User: What chemical problem does this site on small ribosomal subunit protein bS6, from Thermoactinomycetaceae, pose for an antibody Fv?

Target: MSKYEIMFIVRPNVEEEKLTDARNKIQDVINQRGGQITETNDMGRRRFAYVINHDQQKYHEGLYTVYQFETTDASTLTELDRVINIDDRIIRHLTINLDEK

Starting Fv: VH: EVQLLESGGGLVQPGGSLRLSCAASGFDFSIYDMSWVRQAPGKGLEWVSSINHDGGETYYADSVKGRFTISRDNSKNTLYLQMNSLRAEDTAVYYCARDNAVFSPFQGFFGVWGQGTTVTVSS VL: QAVLTQPASLSASPGASASLTCTLRSGLDVDFVMIYWYQQKPGSPPQYLLRYFSDSYKQQGSGVPSRFSGSKDASANAGILLISGLQSEDEADYYCMIALDESNVFGGGTKLTVL

Structure prediction before any mutation:
């Protein structure tokens, strides 16, 4: 199992149900590919240090979520990238390998 | 074992050119962003350039923009830095660094470093 | 005005604590950036230590002792690397770094001497 973190940012004016749906979609990708979420962090609404441009819109804040997860299947990372890039609610994401050596 | 190994450094005159290489092993090179970071003698670290996992996006420090070109060949697990119009202030150890971010916008999380290759620009 | 400012040097005794600061220039707010910290020993490449955004969003590098920790001082607009229980092997150069939209910026580095 390799250790990863994913941070993703949802548009600030999304309804609570749609925020939950976006979060569930990401969890489903991880779980369906044999991964395990080990830690969750809802960081709430936060202002950015600089403007995020996404789909020709400018955002100065967003709703942050961070998951730590483990997986043995590298296809998990590819599928996360694919699913997130087609979801217009998510304006930025960052997946990080927490194993350095 | 995750490893990065730089090569191609040397002594060059001002106005000259060098090409640095960084051979990667022990990980899937094709999913990580890569960077060059340099350190002049007795000085601090300076980020030089970054390239995303598939080579579609490149970024440069203002001090090298227009003179340096970063590239990668994922089939050879190799990162490159073409350095043209070299100046005395480009004298430094050049480190290859892996961004631990995967399939992501440029982040600069330098989790893996090479040993560096030395470039000296002098007359 | 440098984007990140670090003191050039700092000395502390074995067993004591050292607090290394990384001050952002005006126009940037430390509360909104991830602060990365790196250690570099003479003749070696830098090594990642830790990153700190908040107490709820931070990460220690693999194998980095728990006596290394990150924090922020919002009133000083600064990130802080705290090293407690100083040991002689902690003598090194320490760099902070932040990611901007299309660039990375390192501080000038602090030489920590343990004596």

Advisor: The site mixes hydrophobic side chains and exposed strand backbone with charges of both signs, so a binder must cover greasy surface while satisfying the polar groups around it. All structures and outcomes here come from computational prediction rather than measurement. Numbering is sequential along each chain; binder residues carry VH or VL, and the others belong to the target. Each trial is compared with the parent, the best design so far.

User: Does VL D101I bring about stronger predicted binding than the parent's?

Advisor: No, predicted binding about matches the parent's. Aspartate and isoleucine both rest against Tyr50 from this CDR-L3 position, suggesting that the contact needs no charge. VH Phe109 also gains contact with Glu100, without evident benefit.

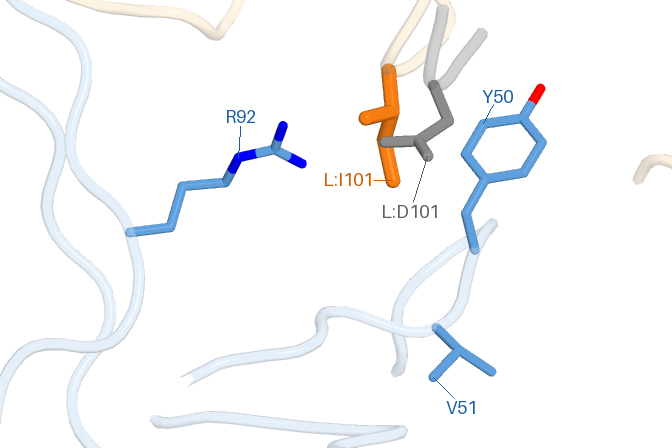
VL D101I near target Tyr50, Val51 and Arg92, with the old side chain gray, the new one orange and target residues blue. These views use one predicted model apiece and draw its polar contacts as dashes; a bond that most other predictions lack is treated as absent in the text.

User: What would you expect from VH P105V?

Advisor: Expect roughly unchanged binding. The CDR-H3 proline only grazes His93 and Leu94, and valine makes no lasting contact, although VH Val102 now leans on Thr95. The proline ring seems dispensable.

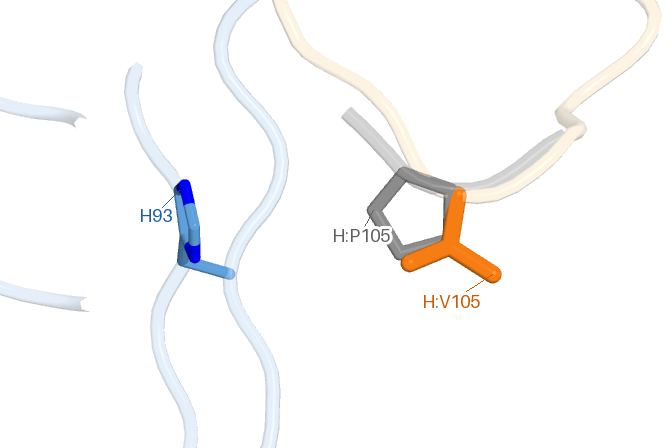
VH P105V beside target His93.

User: Does a variant with VH G111Y and VL R51G bind more tightly in the predictions?

Advisor: No, predicted binding is far weaker. In the parent, VH Gly111 in CDR-H3 brushes Glu100, and the framework residue VL Arg51 forms a salt bridge with Glu5. The variant cannot be placed reliably on the target. The lost charge pair, the added bulk or both could be responsible.

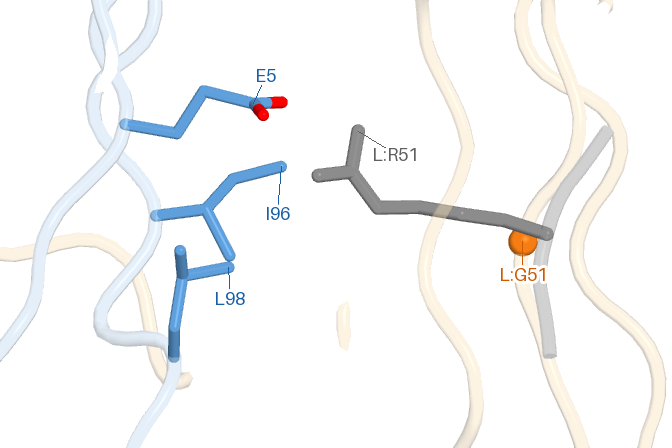
VL R51G with target Glu5, Ile96 and Leu98.

User: Rate VL L100Y as positive, negative or null for predicted affinity.

Advisor: Null, most likely. This CDR-L3 leucine hardly reaches Tyr50, and tyrosine finds no consistent partner, so little is lost or gained.

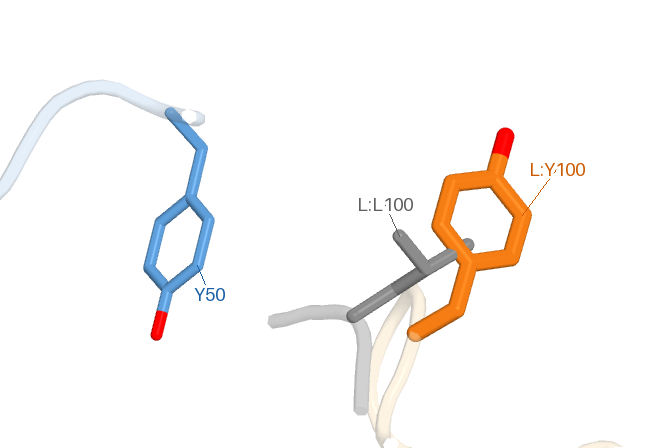
VL L100Y near target Tyr50.

User: Compare VH R98S with the parent: which is predicted to bind more tightly?

Advisor: The parent, by a wide margin. The arginine only skims Asn97 and Asp99, yet the serine variant has no dependable binding geometry. Those light contacts do not explain the loss. Arginine at the base of CDR-H3 may support the loop's shape or complement the nearby acidic residues.

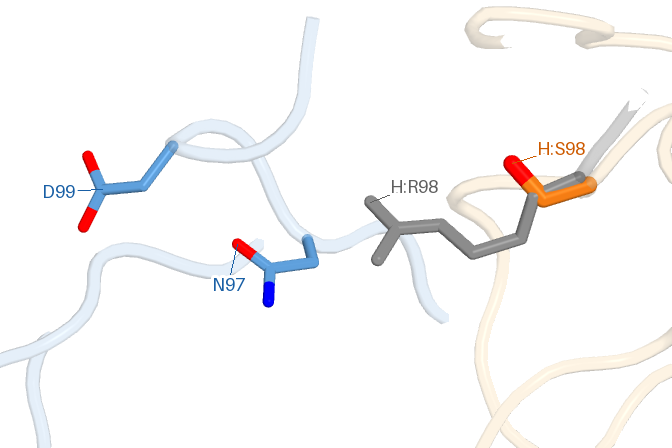
VH R98S with target Asn97 and Asp99.

User: Does VH S104L strengthen predicted binding?

Advisor: No, predicted binding weakens. This CDR-H3 serine sits against Leu94 and hydrogen-bonds to the backbone of Thr95. Leucine cannot make that side-chain bond and only grazes His93 and Leu94, suggesting that a small polar residue fits better against the strand.

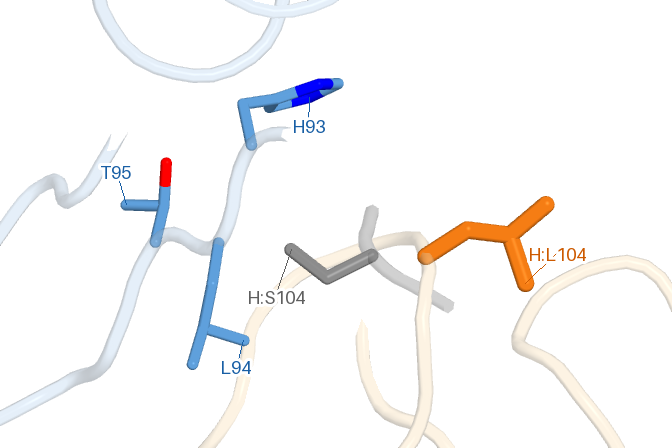
VH S104L with target His93, Leu94 and Thr95.

User: What would you expect from VH S104D?

Advisor: Expect much weaker binding. No trustworthy pose emerges to replace the serine's contacts with Leu94 and Thr95. Polarity alone is apparently insufficient: aspartate is larger, costly to strip of water, and unable to donate a hydrogen bond as a hydroxyl does.

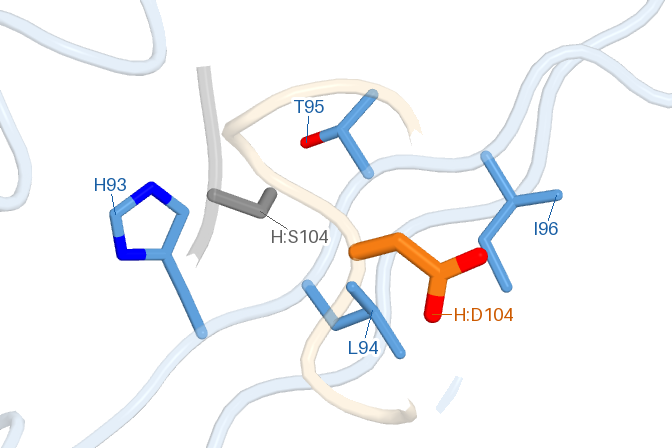
VH S104D laid onto the parent's pose, with target His93, Leu94, Thr95 and Ile96.

User: Is the VH F103L variant predicted to hold the target more tightly than the parent?

Advisor: Yes, it is predicted to bind more tightly, and it becomes the parent. The CDR-H3 phenylalanine lies against Leu77, Thr78 and Asp81 on a target helix, and leucine keeps the contacts with Leu77 and Asp81. With no new contact to explain the gain, one possibility is that a smaller aliphatic side chain fits the helix more comfortably.

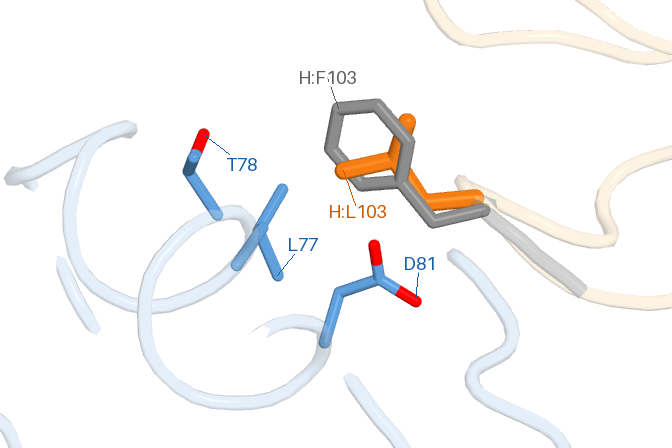
VH F103L with target Leu77, Thr78 and Asp81.

User: Is VL R51F positive, negative or null for predicted affinity?

Advisor: Strongly negative, most likely. Phenylalanine reaches Ile96 but gives up the salt bridge to Glu5, and VL Tyr57 loses its hydrogen bond to the same glutamate. A new backbone hydrogen bond between VH Leu103 and His93 does not compensate. Both trials that remove this arginine fare badly, suggesting that Glu5 needs its positive partner.

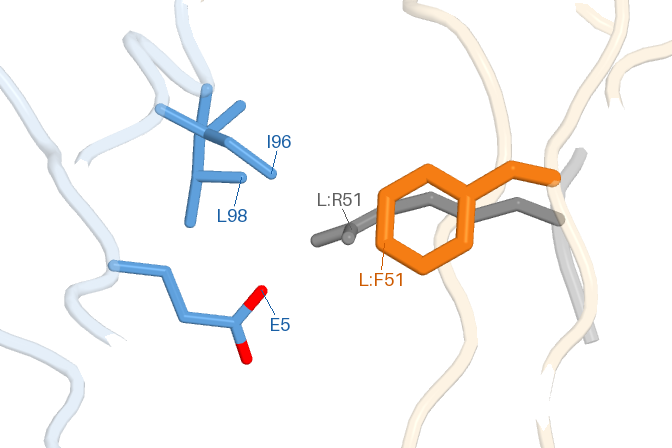
VL R51F with target Glu5, Ile96 and Leu98.

User: Between VL F32D and the parent, which has the tighter modelled binding?

Advisor: The VL F32D variant, which is carried forward. The CDR-L1 phenylalanine touches Arg47, Phe48 and Ala49, while aspartate touches Arg47 and Ala49. A negative charge beside Arg47 plausibly suits this patch better than an aromatic ring does.

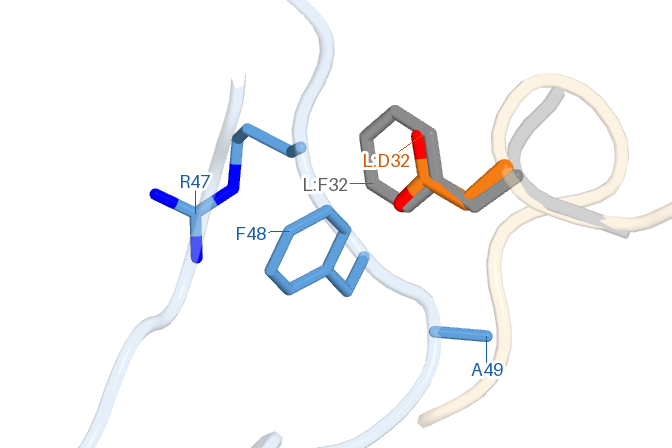
VL F32D with target Arg47, Phe48 and Ala49.

User: Does VL S56H lead to stronger computed binding?

Advisor: No, computed binding stays level with the parent's. Serine and histidine at this CDR-L2 position both have a backbone hydrogen bond with Asn41, which seems indifferent to the swap.

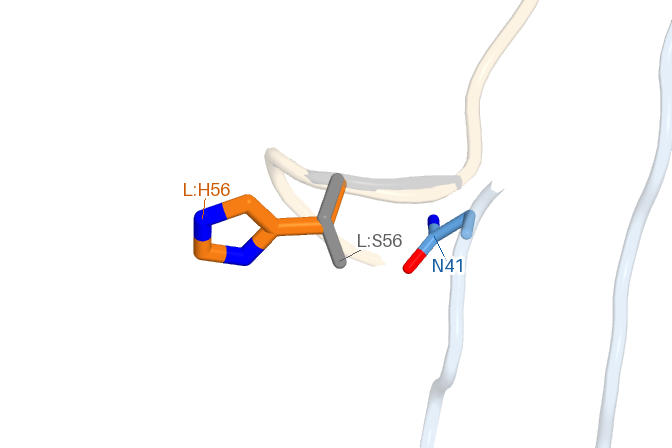
VL S56H beside target Asn41.

User: What would you expect if VH P105G and VH F109W were applied together?

Advisor: Expect about the same binding, so the parent stays. In CDR-H3, glycine trades proline's faint contacts with Arg92 and His93 for one with Leu94. Tryptophan keeps phenylalanine's contact with Ile96, adds Leu98 and Lys101, and hydrogen-bonds to the Lys101 backbone. Elsewhere, VH Val102 and VH Ser104 settle against Thr95 and VH Gln107 hydrogen-bonds to Tyr50, but VL Tyr48 and VL Ser62 let go of Glu100. The gains and losses may cancel.

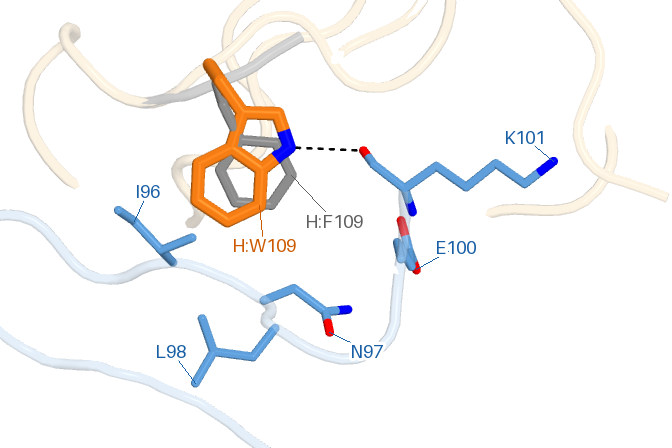
VH F109W with target Ile96, Leu98, Glu100 and Lys101.

User: With VH S104R and VL D31R, is the Fv predicted to bind more tightly?

Advisor: No, predicted binding is weaker. VH Arg104 lies against His93, whereas the serine lies against Leu94. In CDR-L1, VL Asp31 lightly touches Arg46, and its replacement puts a positive charge near Arg47. Crowding at the strand and charge repulsion are both plausible, but this trial cannot separate them.

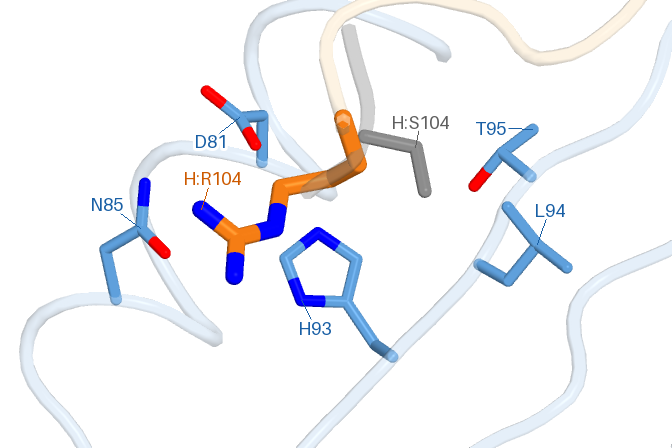
VH S104R with target Asp81, His93, Leu94 and Thr95.

User: How would you rate VL L100S for predicted affinity?

Advisor: Null, most likely. Serine makes fuller contact with Tyr50 than leucine does, and VL Leu28 also meets that ring while VL Asp101 leaves it. VH Tyr32 gains contact with Asn97. The contacts around Tyr50 seem to rearrange with little consequence.

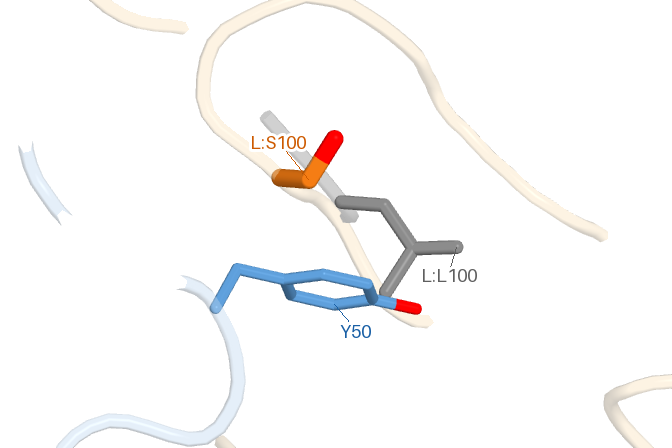
VL L100S near target Tyr50.

User: Compare the parent with a variant carrying VH P105G and VL F53L: which is predicted to bind more tightly?

Advisor: The variant, and both edits are kept. Glycine again brushes Leu94 in place of proline's Arg92 and His93. In CDR-L2, leucine retains phenylalanine's contact with Arg46 but drops Met43, and VH Gln107 gains a hydrogen bond to Tyr50. That bond also appears in the earlier VH P105G trial without a net gain. A more flexible loop, a trimmer side chain or both may help, since neither edit is tested alone.

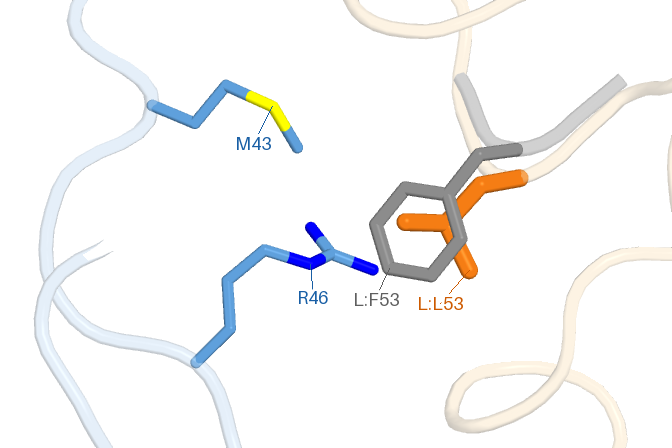
VL F53L with target Met43 and Arg46.

User: Which design ranks highest overall?

Advisor: The one combining VH F103L, VH P105G, VL F32D and VL F53L. It is predicted to bind far better than the start, with a confidently modelled interface.

Its sequence: VH: EVQLLESGGGLVQPGGSLRLSCAASGFDFSIYDMSWVRQAPGKGLEWVSSINHDGGETYYADSVKGRFTISRDNSKNTLYLQMNSLRAEDTAVYYCARDNAVLSGFQGFFGVWGQGTTVTVSS VL: QAVLTQPASLSASPGASASLTCTLRSGLDVDDVMIYWYQQKPGSPPQYLLRYLSDSYKQQGSGVPSRFSGSKDASANAGILLISGLQSEDEADYYCMIALDESNVFGGGTKLTVL

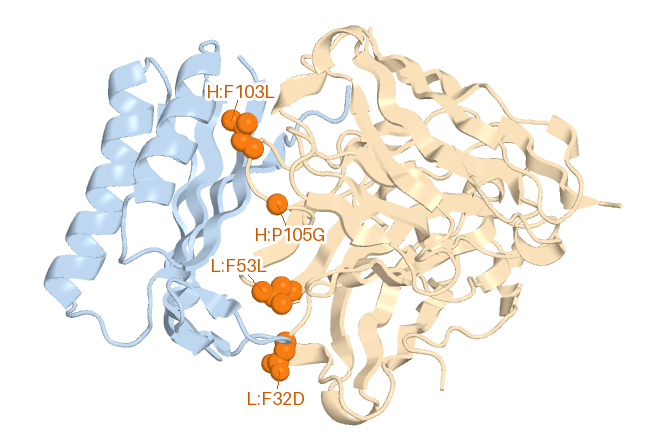
The whole final complex, with the target pale blue, the binder pale orange and the side chains that differ from the start as orange spheres.

User: What does this target want from a binder?

Advisor: The predictions favor a CDR-H3 that pairs with the target's strand, backbone to backbone, through VH Asn100 with Asn97 and VH Val102 with Thr95. Alongside, they favor a small, neutral hydroxyl at VH Ser104, and the aliphatic VH Leu103 over phenylalanine against the helix. VH Phe109 covers Ile96 and Leu98.

In VL, they favor complementary charge. VL Arg51 pairs with Glu5, assisted by VL Tyr57, whose ring also covers Met7, Met43 and Val66. In the final model, VL Asp29 and VL Asp32 both form salt bridges with Arg47. The smaller VH Gly105 and VL Leu53 are favored as a pair, while the edits tried at VL Ser56, VL Leu100 and VL Asp101 make little difference.

The predictions argue against removing VL Arg51 or VH Arg98, against bulk or charge in place of VH Ser104 and, less certainly, against positive charge facing Arg47.